Researcher: The target is a glutaredoxin domain-containing protein from Bacillales: MKLYTKTICPKCLWVKSELENAGLAADLVNIDHDEEAKQAIVNAGFLSVPVLEADGKMIGDVKEIVSHIELIAQ

The starting antibody Fv, numbered sequentially along each chain, is: VH: EVQLVQSGAEVKKPGESLKISCKGSGYTFTEYLLGWVRQMPGKGLEWMGIILTNDSLTRYSPSFQGQVTISADKSITTAYLQWSSLKASDTAMYYCARIRVRNDSMAVDLWGQGTLVTVSS VL: DIVMTQTPLSSPVTLGQPASISCRSSQSLLWPNGRNYLSWLQQRPGQPPRLLIYEASNRFSGVPDRFSGSGAGTDFTLKISRVEAEDVGVYYCMQLRFLSYTFGGGTKVEIK

Modelled complex:
């Protein structure tokens, strides 16, 4: 899994913490320092972070991301 | 001035409800996480739970799950801790604390002054 | 929950002498990003806690350089190179790797 983040992003930290608690790993990508990564989420229709990429799909709402993590971890 | 200001001391009886507050000022409230900490008389610090202030998502420590409610109203930059029915064992000092987040760096960089809650018959 | 164990429980220290406080976690606080999510807090008598050290070794703004943190993984140390009267209080370690966060039991530093 990949998690798209920014430098100042409490929502991103929340998602990271949920992943850690679930024992799941994600590659972190900070879009403030990675123009290709920023373009990738913009091209997929996302205006903000966090964005979770899993199984070829992107999820951009923090509550939806958390629900997805909880589903995987059950 | 950057600060967390908590509501005043409370003296309550068992079975009463209570809602205490923590107001953040001098900073962008939704850029930080906020948590609550209990300190029973003469005891150490206990983490109660945390809130994502922008989205009102909460995570409680297991021993506090179902015992308290943490909430926030971002329009007035205020977080709350509440009990529906106080017990004598809820007698403690309660602190709010701010968690700074920057590039996965984390620091609990600001604390409220504390709210003393006394529950006795 | 992650258990945080502090030693000693009490550290009476002669003024001007060093103090050393140990913190051990039940699980590694080291993230894959190379950060150790361990903080040290000070609580002076009658005051709220304040941050001394974050991420094991980073001194927070305004904290005197006589305070230093070290360690990684499961074992961490706070050192005060020369204890001053204002350093009296209780010191806590705190893990921030796993929600729910947890504190150590505290170490009381006092002048003897």
């Amino acid at each position: 899994m990949k998690l798209y983040t920014k430098t100042i992003c409490p929502k991103c930290l929340w998602v990271k913490s949920e992943l850690e608690n679930a024992g799941l790993a994600a590659d972190l990508v900070n879009i403030d320092h990675d123009e290709e990564a920023k373009q990738a989420i913009v091209n997929a229709g996302f205006l903000s972070v966090p964005v979770l990429e899993a199984d070829g799909k992107m999820i951009g709402d923090v509550k939806e991301i958390v629900s997805h993590i909880e589903l995987i971890a059950q | 001035e950057v600060q967390l200001v908590q509501s005043g001391a409370e003296v309550k009886k068992p079975g009463e409800s209570l809602k205490i507050s923590c107001k953040g000022s001098g900073y962008t409230f939704t850029e930080y996480l906020l948590g609550w900490v209990r300190q029973m008389p003469g005891k150490g610090l206990e983490w109660m739970g945390i809130i994502l202030t922008n989205d009102s998502l909460t995570r409680y420590s297991p021993s506090f799950q179902g015992q308290v409610t943490i909430s926030a109203d971002k329009s007035i930059t205020t977080a709350y801790l509440q009990w529906s029915s106080l017990k004598a064992s809820d007698t403690a000092m309660y602190y709010c604390a701010r968690i700074r987040v920057r590039n996965d760096s984390m620091a609990v960089d600001l604390w409220g002054q504390g709210t003393l809650v006394t529950v006795s018959s | 929950d992650i258990v945080m164990t502090q030693t000693p429980l009490s550290s009476p220290v002669t003024l001007g002498q060093p103090a050393s406080i140990s913190c051990r976690s039940s699980q590694s606080l080291l993230w894959p990003n190379g950060r150790n999510y361990l903080s040290w807090l000070q609580q002076r008598p009658g005051q709220p806690p304040r941050l001394l050290i974050y991420e094991a070794s980073n001194r927070f703004s305004g904290v005197p350089d006589r305070f230093s943190g070290s360690g990684a993984g499961t074992d961490f140390t706070l050192k005060i190179s020369r204890v001053e009267a204002e350093d009296v209080g209780v010191y806590y370690c705190m893990q921030l790797r796993f929600l729910s966060y947890t504190f150590g039991g505290g170490t009381k530093v006092e002048i003897k």

Modeller: Every structure and binding effect here is a prediction, not an experimental finding.

Researcher: Heavy R102, in CDR-H3, rests against target T7. Is R102->G likely to make the binder stickier?

Modeller: No, likely about unchanged. Glycine only grazes target T7 and I8, and heavy N103 loses its hydrogen bond to target N30, so neither the arginine nor that bond seems essential. The start remains the reference.

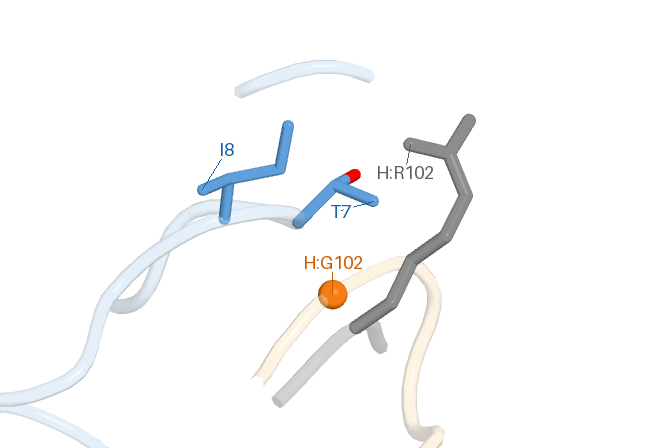
Heavy R102->G, with the old side chain gray, the new residue orange, and target T7 and I8 blue. The close-ups each come from a single predicted structure, whose polar contacts are dashed; the text goes by what most predictions agree on, which may be fewer bonds.

Researcher: Heavy T58, in CDR-H2, brushes target W14. Is the T58->D variant tighter or looser than the reference?

Modeller: Predicted looser, with no reliable bound arrangement. So faint an original contact doesn't explain the loss.

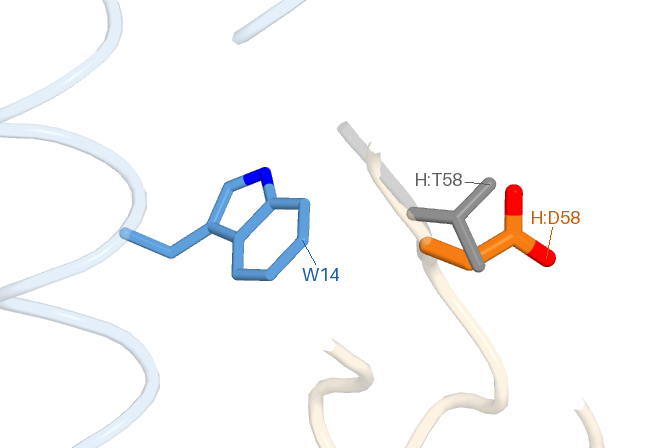
Heavy T58->D beside target W14.

Researcher: Heavy D104, in CDR-H3, forms a salt bridge with target K16. Is D104->F harmful or helpful?

Modeller: Very helpful, the predictions say, and it becomes the reference. Phenylalanine gives up the bridge but nestles among target T5, C12, L13, K16 and L28. Covering this largely nonpolar patch probably outweighs the charge pair.

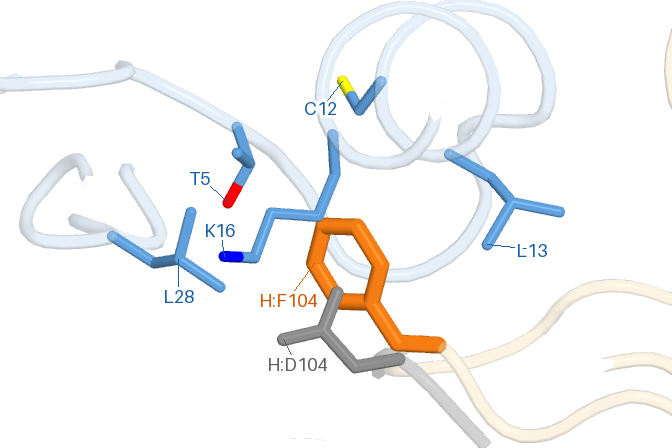
Heavy D104->F among target T5, C12, L13, K16 and L28.

Researcher: Heavy R59, in CDR-H2, lies against target W14 and pairs with target E18, while heavy R102 meets target T7. Are R59->M and R102->N together likely to make the binder stickier?

Modeller: No, likely far less sticky, with no dependable pose. Since heavy 102 tolerates glycine, I suspect the removed salt bridge, though this trial doesn't separate the substitutions.

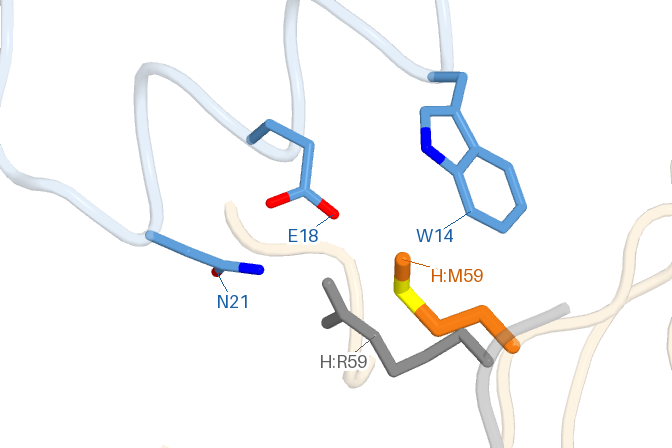
Heavy R59->M near target W14, E18 and N21.

Researcher: Heavy D55, in CDR-H2, touches target V62, makes a backbone hydrogen bond with target K63 and sits near the like-charged target D61. Is D55->M, combined with heavy R59->Y, tighter or looser?

Modeller: Much looser in the model, and its placement is uncertain. Any relief of repulsion may be swamped by losing the arginine, but either substitution could be responsible.

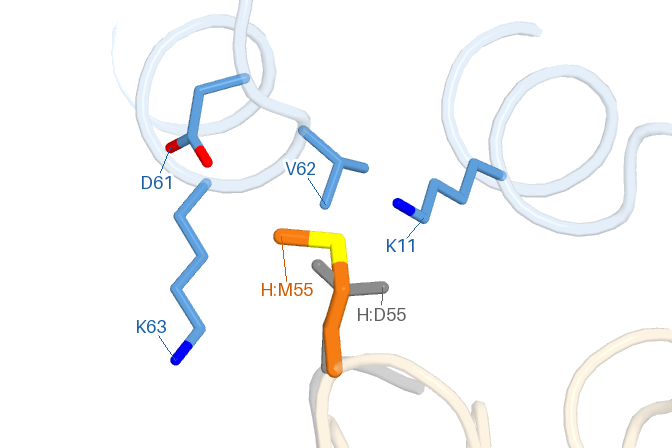
Heavy D55->M, overlaid on the earlier pose, with target K11, D61, V62 and K63.

Researcher: Heavy L57, in CDR-H2, contacts target W14, V62 and K63; heavy V101, in CDR-H3, contacts target P10 and L13. Is L57->W with V101->I harmful or helpful?

Modeller: Very harmful, apparently, and no convincing complex is predicted. Both side chains grow, so crowding at either site is plausible.

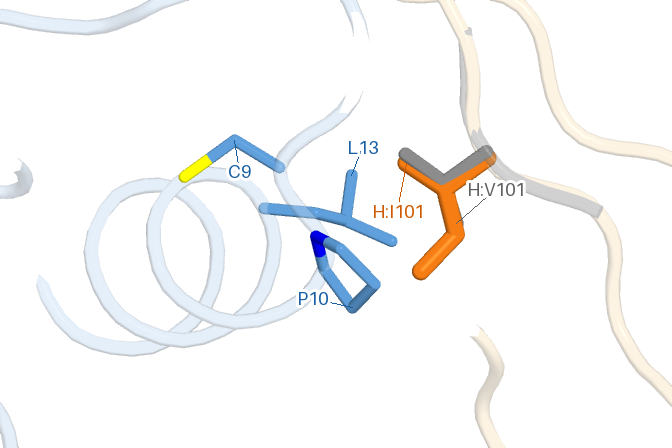
Heavy V101->I, overlaid on the earlier pose, with target C9, P10 and L13.

Researcher: Heavy E31, in CDR-H1, leans on target I8. Is E31->I, together with heavy L57->F, likely to make the binder stickier?

Modeller: No, likely much less sticky. Both keep their partners, but heavy N54 leaves target K11 and heavy D55 loses its bond to target K63. The ring may displace CDR-H2, though its effect isn't isolated.

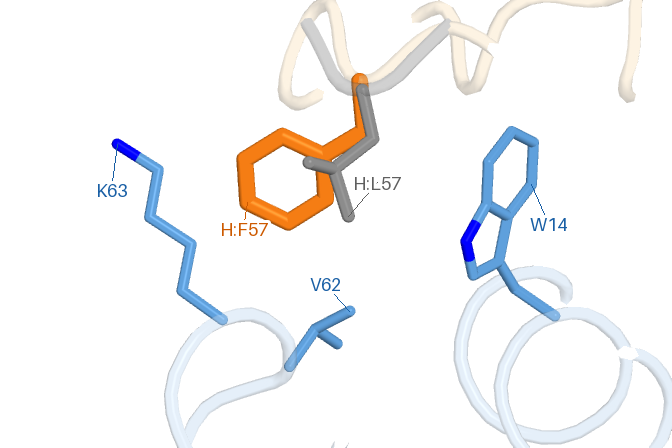
Heavy L57->F with target W14, V62 and K63.

Researcher: Heavy N103, in CDR-H3, bonds backbone to backbone with target T7 and hydrogen-bonds to target N30. Is N103->H tighter or looser?

Modeller: Looser, by prediction. Histidine holds target T7 but not N30, and heavy V101 slips off target P10. Losing the N30 bond is harmless in the first trial, so the ring's bulk may matter more.

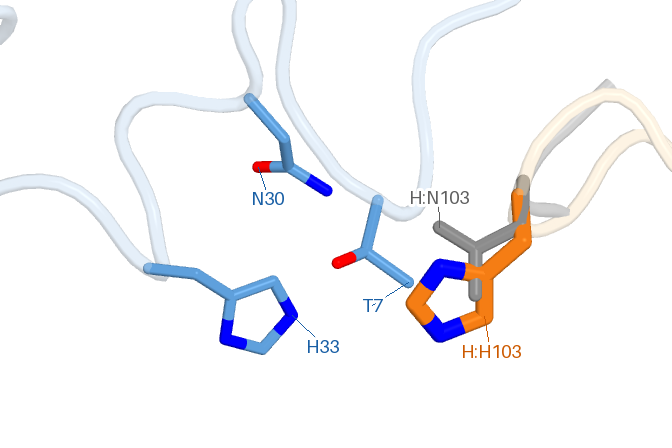
Heavy N103->H near target T7, N30 and H33.

Researcher: Back to heavy R59, the partner of target W14 and E18. Is R59->Y alone harmful or helpful?

Modeller: Predicted to be very harmful, leaving no trustworthy pose. Tyrosine, like methionine, cannot form a salt bridge with target E18, which could explain why every variant lacking this arginine fares badly.

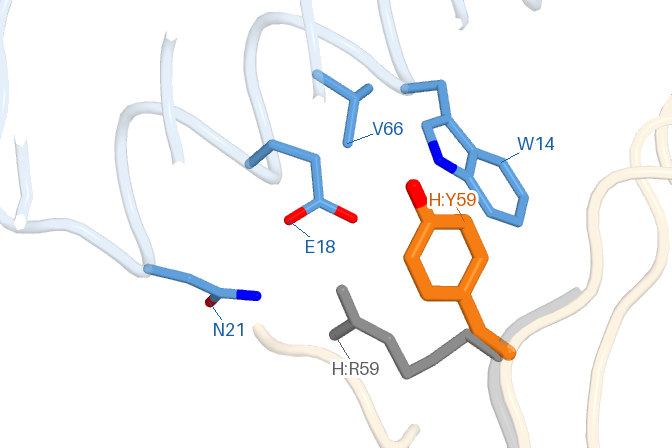
Heavy R59->Y, overlaid on the earlier pose, with target W14, E18, N21 and V66.

Researcher: Heavy Y32, in CDR-H1, just reaches target P10. Is Y32->I likely to make the binder stickier?

Modeller: No, likely less sticky. Isoleucine makes no lasting contact, and heavy E31 shifts from target I8 to P10. Perhaps tyrosine supports the loop's shape.

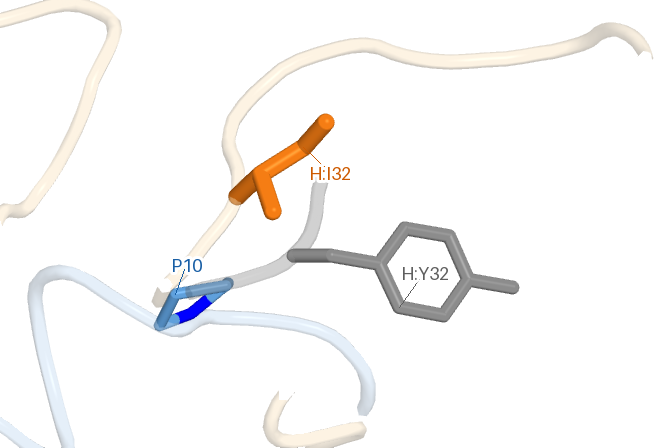
Heavy Y32->I beside target P10.

Researcher: Heavy R102 still rests on target T7. Is the charge-reversed R102->E variant tighter or looser?

Modeller: Neither; computed affinity roughly matches the reference, which stays. Glutamate only skims target T7, again suggesting that this side chain contributes little.

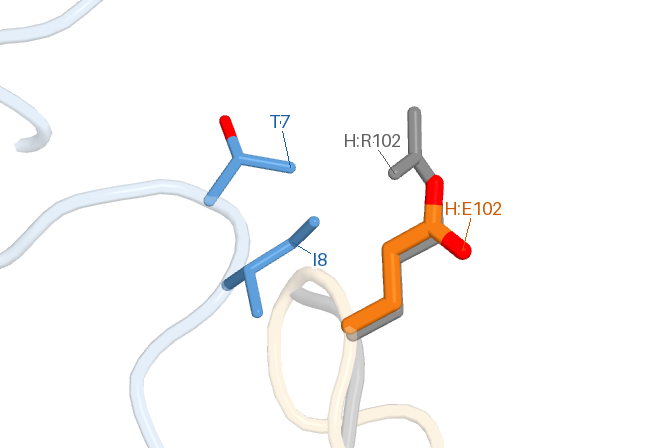
Heavy R102->E near target T7 and I8.

Researcher: Heavy F104 covers target T5, C12, L13, K16 and L28. Is F104->L harmful or helpful?

Modeller: Harmful, the model suggests. Leucine no longer reaches target T5 or C12, so it probably fills the patch less completely.

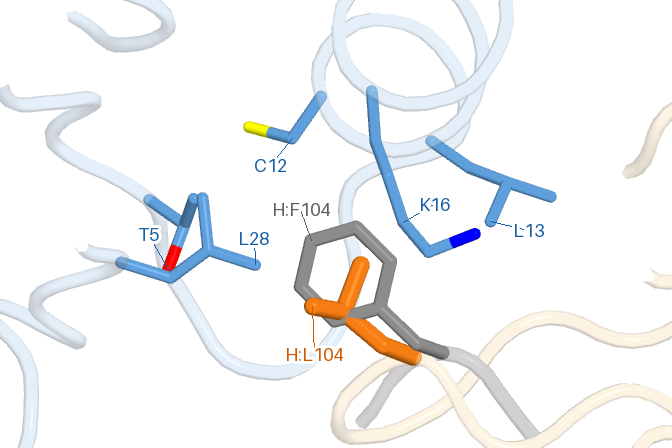
Heavy F104->L among target T5, C12, L13, K16 and L28.

Researcher: Heavy L57 sits against target W14, V62 and K63. Is L57->I likely to make the binder stickier?

Modeller: No, likely less sticky. Those contacts persist, but heavy D55 loses its backbone bond with target K63. Branching nearer the backbone may nudge the loop.

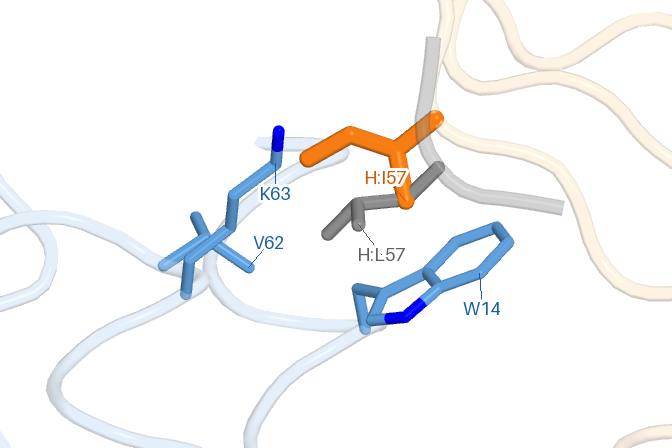
Heavy L57->I with target W14, V62 and K63.

Researcher: Heavy L52, in CDR-H2, touches target P10, K11, W14 and V62, and heavy F104 occupies its nonpolar patch. Is L52->I with F104->W tighter or looser?

Modeller: Far looser, as modelled. Tryptophan keeps phenylalanine's partners, while isoleucine loses target P10 and V62, and heavy L33 leaves target W14. Poorer CDR-H2 packing, an oversized ring or both could be responsible.

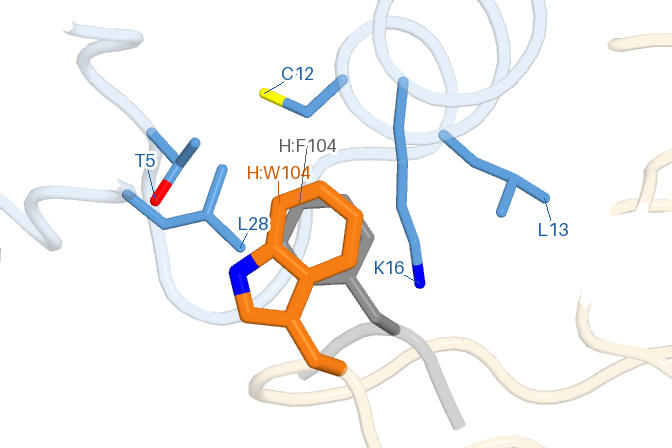
Heavy F104->W among target T5, C12, L13, K16 and L28.

Researcher: Heavy N54, in CDR-H2, lies against target K11. Is N54->E harmful or helpful?

Modeller: Helpful, by prediction, and it joins the reference. Glutamate forms a salt bridge with target K11, which neutral asparagine cannot, and that probably explains the gain.

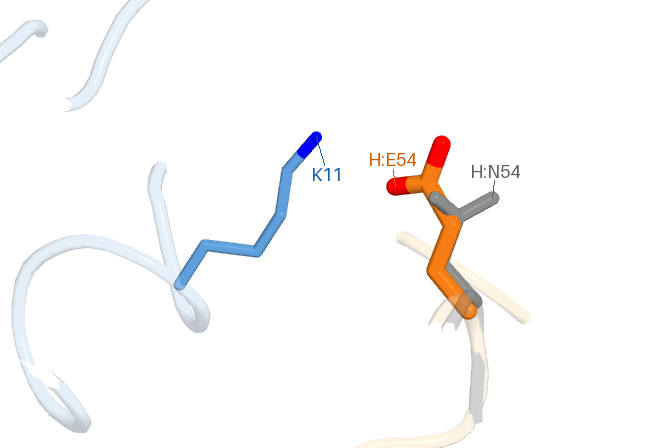
Heavy N54->E beside target K11.

Researcher: Heavy M106, in CDR-H3, touches target L13; light W31, in CDR-L1, touches target K16 and E20. Are heavy M106->I and light W31->D likely to make the binder stickier?

Modeller: Yes, likely stickier, and both carry forward. Isoleucine keeps target L13, while aspartate pairs with target K16 despite the nearby negative target E20. Heavy D55 also gains a bridge to target K11. Charge pairing may help, but neither substitution can take sole credit.

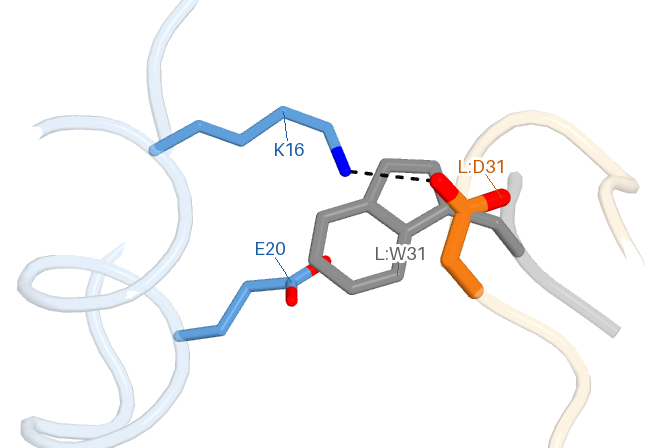
Light W31->D near target K16 and E20.

Researcher: Heavy E31 now only grazes target I8 and P10. Is E31->D tighter or looser?

Modeller: Neither; expected affinity is about the same, so the reference stands. Aspartate settles against target I8 and heavy N103 regains target N30, while heavy D55 loses its bridge to target K11. These changes may cancel.

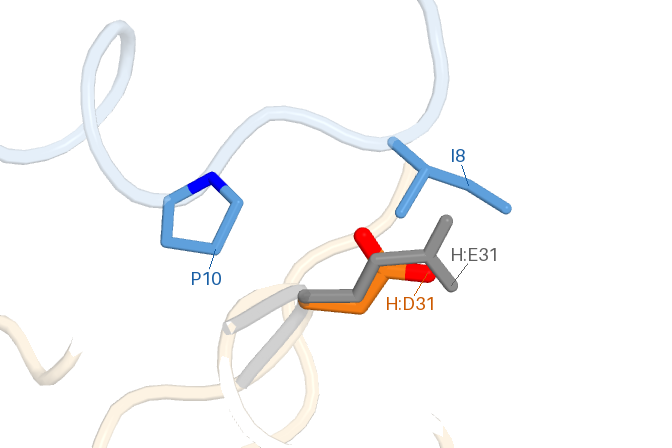
Heavy E31->D near target I8 and P10.

Researcher: Which design ranks best overall?

Modeller: The one carrying heavy N54->E, D104->F and M106->I with light W31->D. It is predicted to bind far better than the start, with a confidently modelled interface: VH: EVQLVQSGAEVKKPGESLKISCKGSGYTFTEYLLGWVRQMPGKGLEWMGIILTEDSLTRYSPSFQGQVTISADKSITTAYLQWSSLKASDTAMYYCARIRVRNFSIAVDLWGQGTLVTVSS VL: DIVMTQTPLSSPVTLGQPASISCRSSQSLLDPNGRNYLSWLQQRPGQPPRLLIYEASNRFSGVPDRFSGSGAGTDFTLKISRVEAEDVGVYYCMQLRFLSYTFGGGTKVEIK

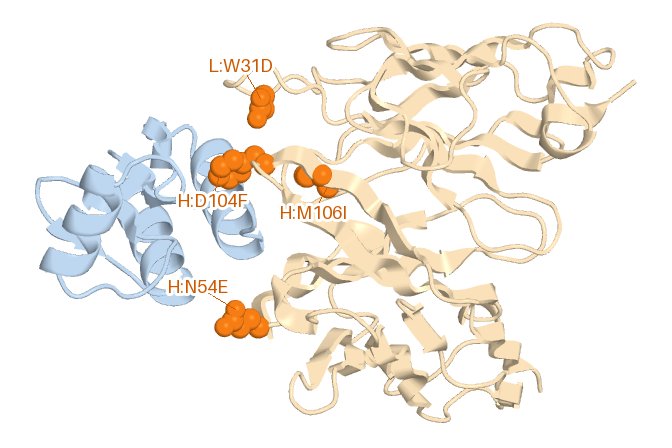
The final complex, target pale blue and binder pale orange, with side chains that differ from the start as orange spheres.

Researcher: What does this target want from a binder?

Modeller: The predictions favor a closely fitted nonpolar core edged by complementary charges. Phenylalanine at heavy 104 best suits the patch around target C12, L13 and L28, with heavy V101 and I106 also against target L13. Heavy L33, I50, L52 and L57 and light L99 surround target W14.

Around that core, they favor arginine at heavy 59 for target E18, glutamate at heavy 54 for target K11 and, less certainly, aspartate at light 31 for target K16. Heavy 103 prefers asparagine to histidine, whereas heavy 102 tolerates very different side chains.

They argue against removing heavy R59, shrinking heavy F104 or returning it to aspartate, and reshaping heavy L57. Heavy Y32 and T58 are also best kept, although they scarcely meet the target.